# Mutations at the Interface of a Minibinder for a Glycoside Hydrolase Family 108 Domain

The target was a TtsA-like glycoside hydrolase family 108 domain-containing protein from Pseudomonadota.

Target sequence: MSKIFKTALQRVLKHEGGYVNDPRDTGGETNFGITKTTARSYGYTGSMKDIPMDVVERIYKAMFWDAMSCDNFHFAVGFQLFDAAVNHGLLNARRILQRAVSVKDDGVIGPVSLAAIRAQPIFSLINLFNSERIAFYTRIPNFNIYGKGWMNRMSENLRYVAEDMA

Starting binder sequence: MRRLSRARLREIFGGFQEISAVAVAYGFERYGIAVTRENARRFLRVYRDNVEDFAEMVADPDSPAARRLFERFLRR

Predicted complex (target, then binder):
């Protein structure tokens, strides 16, 4: 597991809640933002309370980091894509990226999308991506209730851009 | 829509990303579906079968895709 991915995961996990269990619904157990059902689908059959960190790392890498091909980008870009996938889901993260580069936002990152992404200077790409993420958040009903938390996350992500581009 | 805390939202909608949970809770209220862990878990099945409609519902909870998802939920 690369040091770069572990850095990205630590940033994301600090926003995730700890172990949650409802005695009335053991199928709803979660830890590190991972449900029992998801952990089972990735081959983990042990206790959710005691889920090992190496299992958590493998799940997040497979489910989000690799699914967004984050290793194919400069880390400053890759982390933003990873964080967006964790927050918005894979399809919407891909659509946000497509909007950022002004191509059809069909959620399929094919050769046309990749060419448009690669044509952007990294600084422009990150700012356009985060602009589209903010726009996405503002269209969600109940922004007045949840939006402060979402904007604090975006503020922190902008600080990460400064760090990652240094 | 009722004002659920982030902690309460996480309790009810385990298995959803937070933005998805907000969109589903909005739709539940709009379609007269009780905001409960059992209904949220049942909605995960609708999500798994309709990933593209779900992504569109999250982006626009008033879309035709959202209507299709909630109609499927109510018919099951």
């Amino acid at each position: 597991m690369s040091k770069i991915f572990k850095t990205a995961l630590q940033r994301v996990l600090k926003h995730e809640g700890g172990y949650v269990n409802d005695p009335r619904d053991t199928g709803g157990e979660t830890n590190f933002g991972i449900t029992k059902t998801t952990a089972r689908s990735y081959g983990y059959t042990g206790s959710m309370k005691d889920i090992p960190m190496d299992v958590v790392e493998r799940i997040y890498k497979a489910m989000f980091w690799d699914a967004m091909s984050c290793d194919n980008f400069h880390f400053a870009v890759g982390f933003q894509l990873f964080d967006a996938a964790v927050n918005h889901g894979l399809l919407n993260a891909r659509r946000i990226l497509q909007r950022a580069v002004s191509v059809k936002d069909d959620g399929v990152i094919g050769p046309v999308s990749l060419a448009a992404i690669r044509a952007q200077p990294i600084f422009s790409l990150i700012n356009l991506f985060n602009s589209e993420r903010i726009a996405f958040y503002t269209r969600i009903p109940n922004f007045n209730i949840y939006g402060k938390g979402w904007m604090n996350r975006m503020s922190e992500n902008l600080r990460y851009v400064a760090e990652d581009m240094a | 829509m009722r004002r659920l805390s982030r902690a309460r939202l996480r309790e009810i909608f385990g298995g959803f990303q937070e933005i998805s949970a907000v969109a589903v809770a909005y739709g539940f209220e709009r379609y007269g579906i009780a905001v409960t862990r059992e209904n949220a878990r049942r909605f995960l099945r609708v999500y798994r079968d309709n990933v593209e409609d779900f992504a569109e519902m999250v982006a626009d909870p008033d879309s035709p895709a959202a209507r299709r998802l909630f109609e499927r939920f109510l018919r099951r």

Nothing here was tested at the bench: the structures, and every effect on binding, are a model's predictions.

## Helix 2 and helix 4: positions 19, 59, 18 and 56

Trial 1 made the mutation Ile19 to Pro. Ile19, in the first turn of the binder's helix 2, had packed on the target's His88, Tyr137, Ile140 and Trp150. The mutant was computed to be far more favorable than the starting design and became the incumbent. Pro19 packed on Asn87, Tyr137 and Trp150, while the neighboring Gln17 gained hydrogen bonds to Glu16 and Asn87. Proline's rigidity, which suits the first turn of a helix, may have contributed.

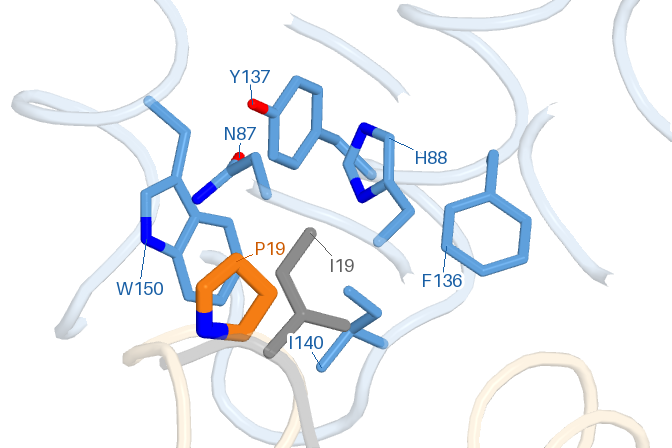
Ile19 to Pro, with the old binder side chain in gray, the new one in orange and the target's Asn87, His88, Phe136, Tyr137, Ile140 and Trp150 in blue. In every panel, a dashed line is a polar contact in that particular model; the text goes by what most predictions agree on, which may be fewer bonds.

Trial 2 took the incumbent and changed Ala59 to Phe. Ala59, on helix 4, had packed on the target's Phe136. Predicted binding was greatly reduced, and the incumbent stayed. Phe59 reached more of the target, packing on Asn92, Arg95 and Phe136, but Gln17 lost its hydrogen bond to Asn87. The likely reason is size: a large ring had to fit where a methyl group had been.

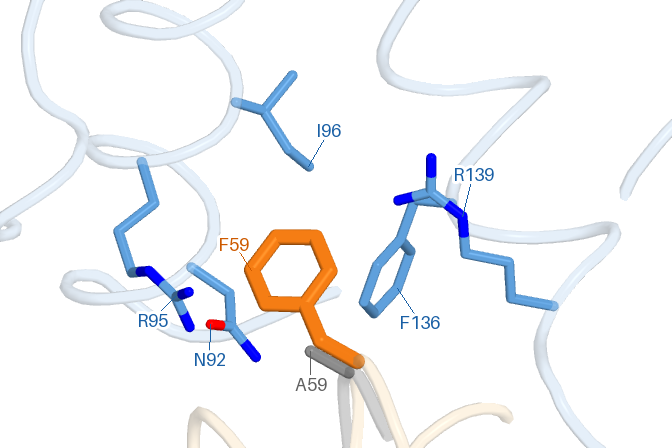
Ala59 to Phe, with the target's Asn92, Arg95, Ile96, Phe136 and Arg139.

Trial 3 combined Glu18 to Gln with Glu56 to Asp. In the incumbent, Glu18 on helix 2 hydrogen-bonded to the target's Trp150, and Glu56 on helix 4 formed a salt bridge with Arg95. The pair scored far below the incumbent, which was kept. Yet both contacts survived; the changes lay elsewhere, where Arg10 now packed on Val20 and Gln17 lost its bond to Asn87. The lost charge at 18 or the shorter acid at 56 may have mattered, but the trial could not separate them.

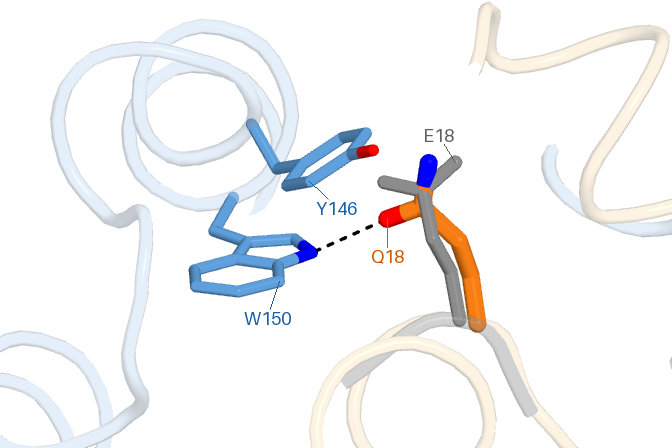
Glu18 to Gln, with the target's Tyr146 and Trp150.

## The loop before helix 2, and both ends of helix 4

Trial 4 paired Gln17 to Asn with Val51 to Pro. Gln17, in the loop before helix 2, had hydrogen-bonded to the target's Glu16 and Asn87 and packed on Val86 and Asn87; Val51, on helix 4, made only slight contact with Leu91. Predicted binding was essentially unchanged, and the incumbent was retained. Asn17 packed on Asn87 and His88 without the hydrogen bonds, perhaps because its side chain is shorter. Pro51 touched Leu91 as lightly as before, and Leu9 no longer packed on Tyr146. Why these losses carried no net cost is not clear from the contacts.

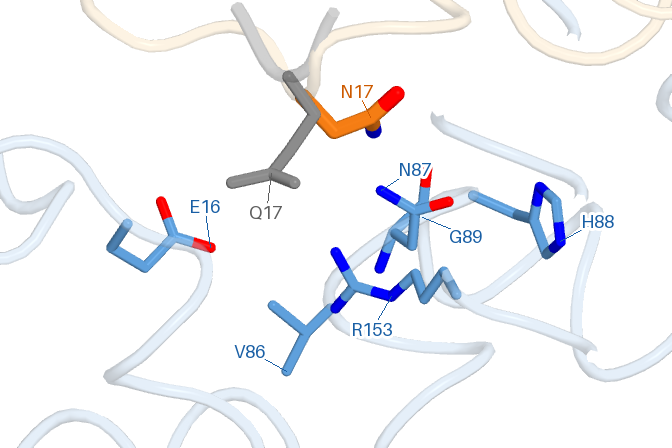
Gln17 to Asn, with the target's Glu16, Val86, Asn87, His88, Gly89 and Arg153.

Trial 5 returned to position 59 with Ala59 to Met, replacing the small side chain that packed on the target's Phe136. By the model, the mutant was much less likely to bind than the incumbent, which stood. Met59 packed on Arg99 as well as Phe136, but Gln17 again lost its hydrogen bond to Asn87. A long side chain was probably too bulky for this spot, despite its added contact.

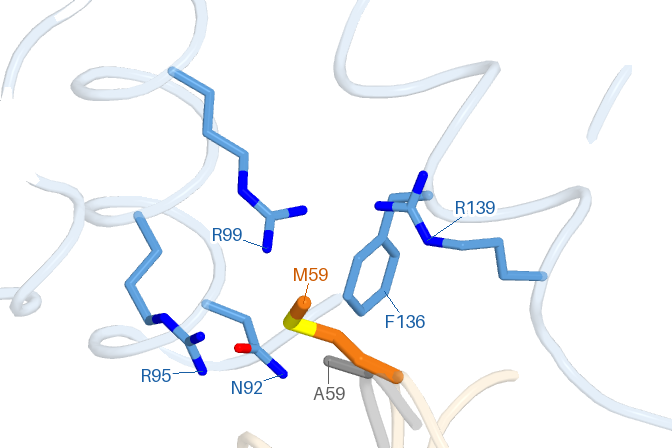
Ala59 to Met, with the target's Asn92, Arg95, Arg99, Phe136 and Arg139.

Trial 6 joined Gly14 to Pro with Ala59 to Gly. Gly14, in the loop before helix 2, had only grazed the target's Thr30, while Ala59 packed on Phe136. The double mutant scored level with the incumbent and did not replace it. Pro14 packed on Gly28, and Gly59 kept only slight contact with Phe136 and Arg139. Elsewhere, Arg37 gained a salt bridge with Asp25 and Val58 packed on Ile140. These gains may have offset the smaller contact at 59, though the two mutations were not tested apart.

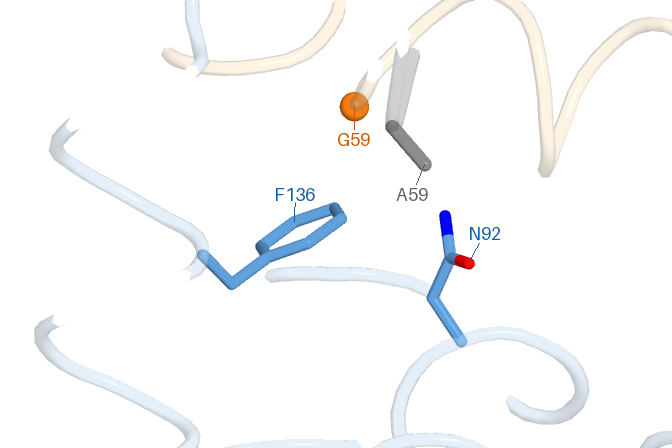
Ala59 to Gly, with the target's Asn92 and Phe136.

Trial 7 made the mutation Pro61 to Gln. Pro61, in the loop after helix 4, had packed on the target's Pro141. The mutation was expected to hurt binding badly, so the incumbent remained. Gln61 still packed on Pro141, but Gln17 lost its hydrogen bonds to Glu16 and Asn87 and its packing on Val86, and Glu11 came close to Asp22. Repulsion between those two negative charges may have contributed; the direct contact at 61 does not explain the drop.

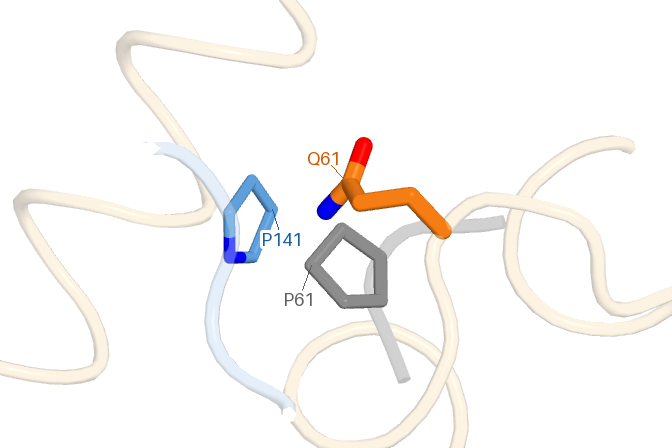
Pro61 to Gln, with the target's Pro141.

## The first turn of helix 2 and the loop at position 61

Trial 8 coupled Leu4 to Phe with Pro19 to Ile, restoring the starting residue at 19. Leu4, in the N-terminal loop, hydrogen-bonded through its backbone to the target's Tyr146, and Pro19 packed on Asn87, Tyr137 and Trp150. The pair was computed to be far less favorable than the incumbent, which was kept. Phe4 preserved the backbone bond. Ile19 packed on Asn87, His88, Tyr137 and Ile140 but no longer on Trp150; Arg37 gained a salt bridge with Asp25, and Gln17 lost its bond to Asn87. Losing proline's rigidity may have played a part, but the bulkier Phe4 could also have contributed.

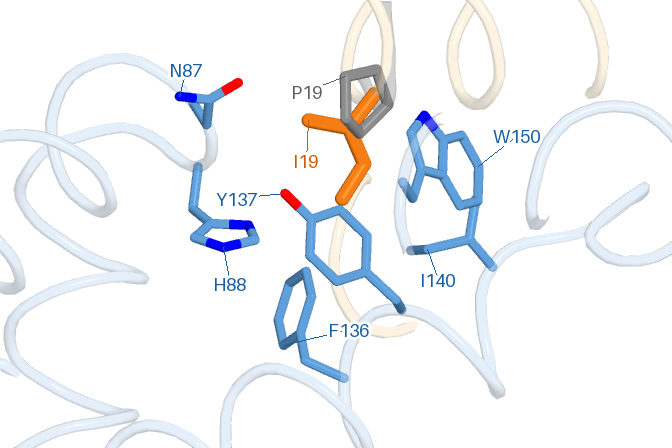
Pro19 to Ile, with the target's Asn87, His88, Phe136, Tyr137, Ile140 and Trp150.

Trial 9 changed Glu18 to Phe, replacing the acid that hydrogen-bonded to the target's Trp150. The mutant scored far below the incumbent, and nothing was carried forward. The model could not place this variant with confidence, so no new contacts can be described. Phenylalanine's side chain is nonpolar and cannot replace the hydrogen bond, which is a likely part of the reason.

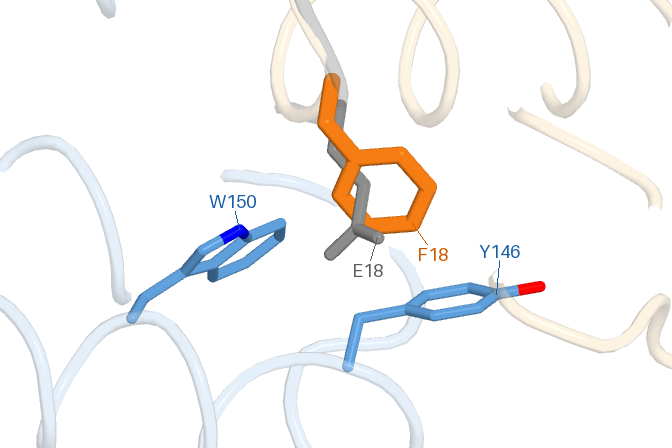
Glu18 to Phe, with the target's Tyr146 and Trp150.

Trial 10 tested Pro61 to Tyr, again where the binder packed on the target's Pro141. Predicted binding was reduced, and the incumbent held its place. Tyr61 still packed on Pro141, while Gln17 lost its hydrogen bond to Asn87. The much larger side chain may have fitted this loop less well, although the contact at 61 itself shows no loss.

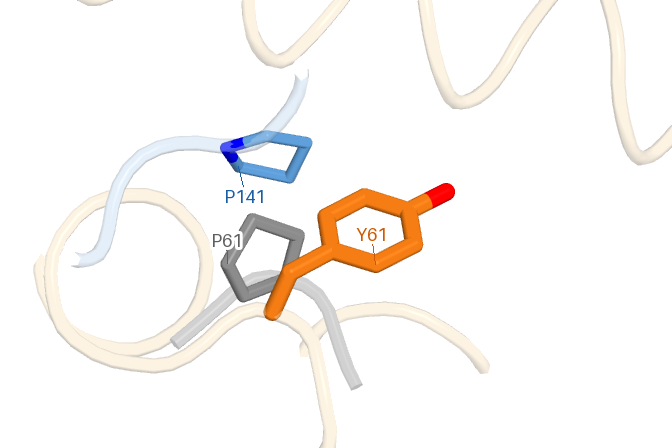
Pro61 to Tyr, with the target's Pro141.

Trial 11 changed Glu18 to Arg, once more replacing the partner of the target's Trp150. This mutation, too, was expected to hurt strongly, and the incumbent was unchanged. No reliable placement was obtained, so the fate of the contact is unknown. Reversing the charge from negative to positive is the plainest candidate for the cause.

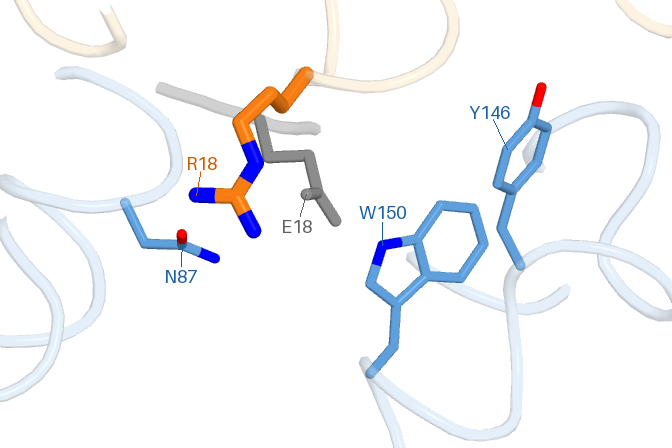
Glu18 to Arg, with the target's Asn87, Tyr146 and Trp150.

## Helix 1, helix 4 and the N-terminal loop

Trial 12 combined Leu9 to Thr with Ala55 to Val. Leu9, on helix 1, had packed on the target's Tyr146; Ala55, on helix 4, had packed on Leu91 and hydrogen-bonded through its backbone to Asn92. By the model, the double mutant was far less likely to bind, and the incumbent stayed. The prediction gave no dependable pose to read. Threonine is smaller and more polar than leucine, and valine is bulkier than alanine; either change could have done the harm.

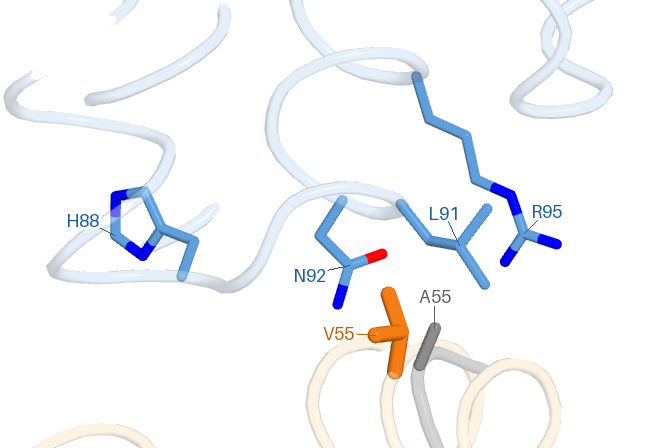
Ala55 to Val, laid onto the earlier design's pose, with the target's His88, Leu91, Asn92 and Arg95.

Trial 13 paired Arg6 to Asp with Pro19 to Val. Arg6, on helix 1, had packed on the target's Tyr146, and Pro19 on Asn87, Tyr137 and Trp150. Predicted binding fell far below that of the incumbent, which was retained. Asp6 made only slight contact with Tyr146, probably because it is much shorter than arginine. Val19 packed on Asn87, His88, Tyr137 and Trp150 and gained a backbone-to-backbone hydrogen bond with Asn87. Gln17 shifted its packing to His88 and Gly89 and lost its hydrogen bonds to Glu16 and Asn87; Glu18 gained one to Asn87, and Val22 lost its packing on Ile140. The two mutations' shares cannot be told apart.

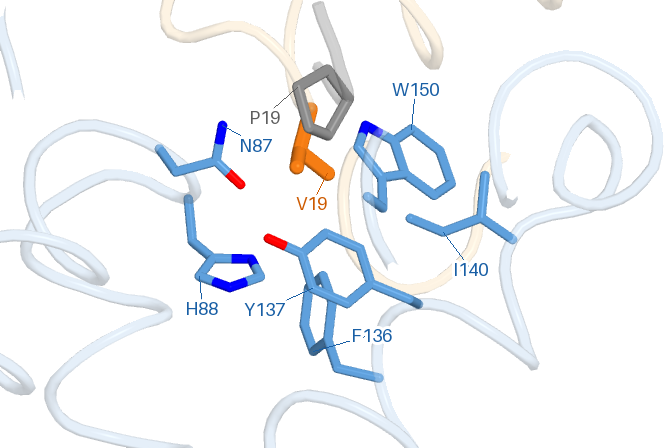
Pro19 to Val, with the target's Asn87, His88, Phe136, Tyr137, Ile140 and Trp150.

Trial 14 joined Arg3 to Tyr with Ala59 to Gly. Arg3, in the N-terminal loop, had packed on the target's Ile145, and Ala59 on Phe136. The double mutant scored above the incumbent and replaced it, so both mutations were carried forward. Tyr3 also packed on Ile145, where an aromatic ring may suit the nonpolar surface better than a charged chain. Gly59 made only slight contact with Phe136 and Arg139, and Val58 gained packing on Ile140. The gain belongs to the pair.

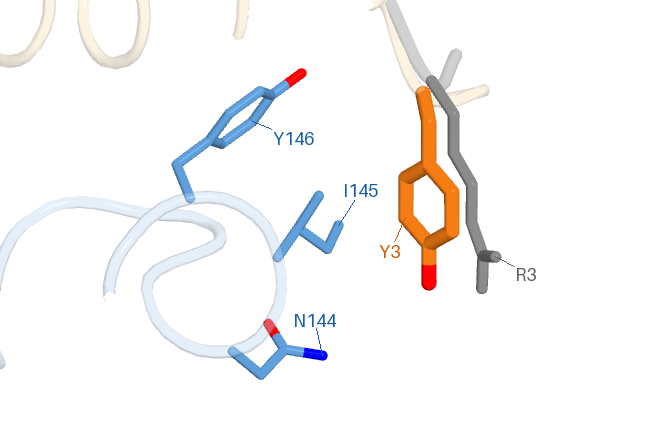
Arg3 to Tyr, with the target's Asn144, Ile145 and Tyr146.

## The loops at 61, 14 and 17, and the face of helix 4

Trial 15 repeated Pro61 to Gln, now in the new incumbent, where Pro61 still packed on the target's Pro141. This time the mutation was predicted to be neutral, and the incumbent was kept. Gln61 packed on Pro141 as proline had, with no other contact changes. The unchanged contact fits the result, and suggests that the effect of glutamine here depends on the rest of the design.

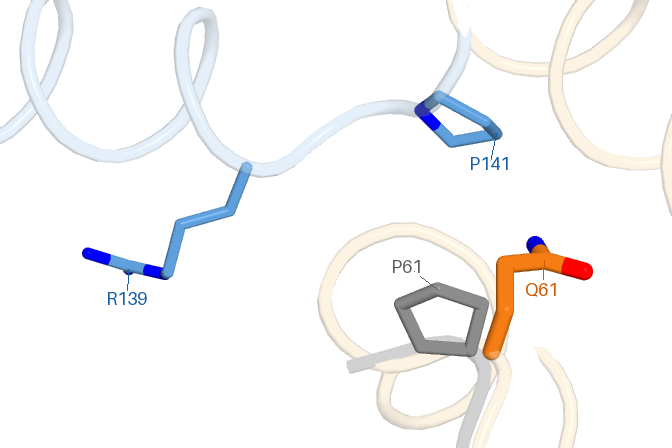
Pro61 to Gln, with the target's Arg139 and Pro141.

Trial 16 combined Gly14 to Pro with Gln17 to Asn. Gly14 barely met the target's Thr30, whereas Gln17 hydrogen-bonded to Glu16 and Asn87 and packed on Val86 and Asn87. The pair was computed to be unfavorable relative to the incumbent, which stayed. Pro14 packed on Gly28 and Asn17 on Asn87 and His88, but Gln17's hydrogen bonds were gone, as was Arg41's salt bridge with Asp25. Losing that attraction between opposite charges may explain part of the decline.

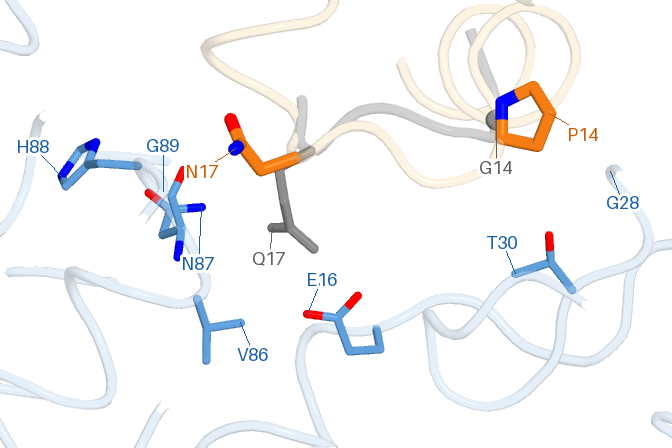
Gln17 to Asn and Gly14 to Pro, with the target's Glu16, Gly28, Thr30, Val86, Asn87, His88 and Gly89.

Trial 17 made Ala55 to Asn together with Gly59 to Ala, the latter restoring the starting residue. Ala55 had packed on the target's Leu91 and hydrogen-bonded through its backbone to Asn92; Gly59 had only skimmed Phe136 and Arg139. The double mutant scored far below the incumbent and was not adopted. Its pose was too uncertain to yield contacts. Asparagine is larger and more polar than alanine, a poor match for Leu91, but the trial does not isolate it.

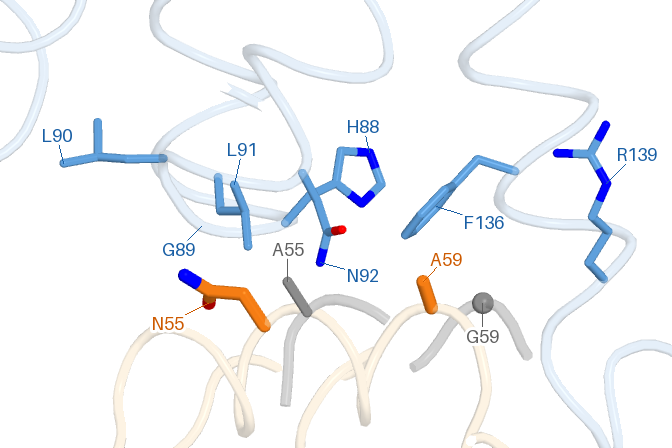
Ala55 to Asn and Gly59 to Ala, with the target's His88, Gly89, Leu90, Leu91, Asn92, Phe136 and Arg139.

## What this target wants from a binder

The best design was therefore the incumbent from Trial 14, carrying Arg3 to Tyr, Ile19 to Pro and Ala59 to Gly. It was predicted to bind far better than the starting design.

Final binder sequence: MRYLSRARLREIFGGFQEPSAVAVAYGFERYGIAVTRENARRFLRVYRDNVEDFAEMVGDPDSPAARRLFERFLRR

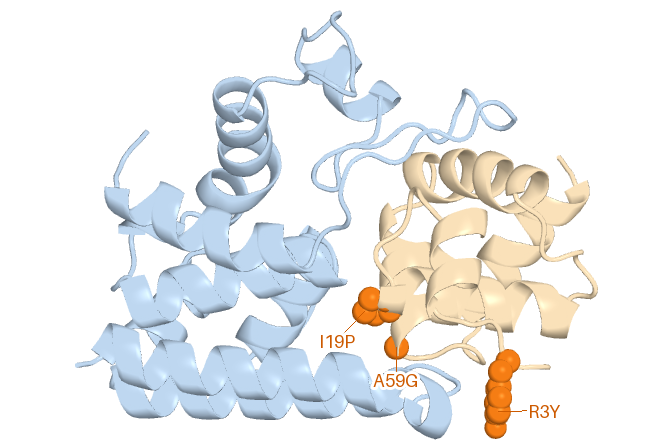
The whole final complex, with the target in pale blue, the binder in pale orange and the side chains that differ from the start as orange spheres.

The predictions favor proline at position 19, against the target's Asn87, Tyr137 and Trp150. Its advantage over isoleucine was seen in isolation; valine failed only alongside another mutation. They also favor keeping glutamate at 18, beside Trp150: phenylalanine and arginine each scored far lower alone, and glutamine did so in a pair.

Helix 4 appears to need small side chains where it meets the target. At 59, near Phe136, phenylalanine and methionine were both strongly unfavorable. Glycine was accepted in one pair and part of an improvement in another, but was never tested alone. Alanine at 55, against Leu91 and Asn92, is best left in place, since both pairs that changed it fared badly.

In the N-terminal loop, tyrosine at 3 is a reasonable choice against Ile145, though its gain was shared with Gly59. A nonpolar Leu9 and a long Arg6 near Tyr146 are also worth keeping, with the caution that each was changed only in a pair. At 61, against Pro141, proline is the safer choice: tyrosine scored lower, and glutamine ranged from strongly harmful to neutral depending on the design around it. Gln17 can bond to Glu16 and Asn87, but asparagine there was neutral in one pair and worse in another, so its importance remains uncertain.

Charge pairs complete the modelled interface: Arg41 with the target's Asp25, and Glu56 with Arg95. Arg41 was never mutated, and Glu56 only in a pair, so the predictions support keeping them without showing how much each contributes. Above all, they advise against bulk at 59 and against losing the acid at 18.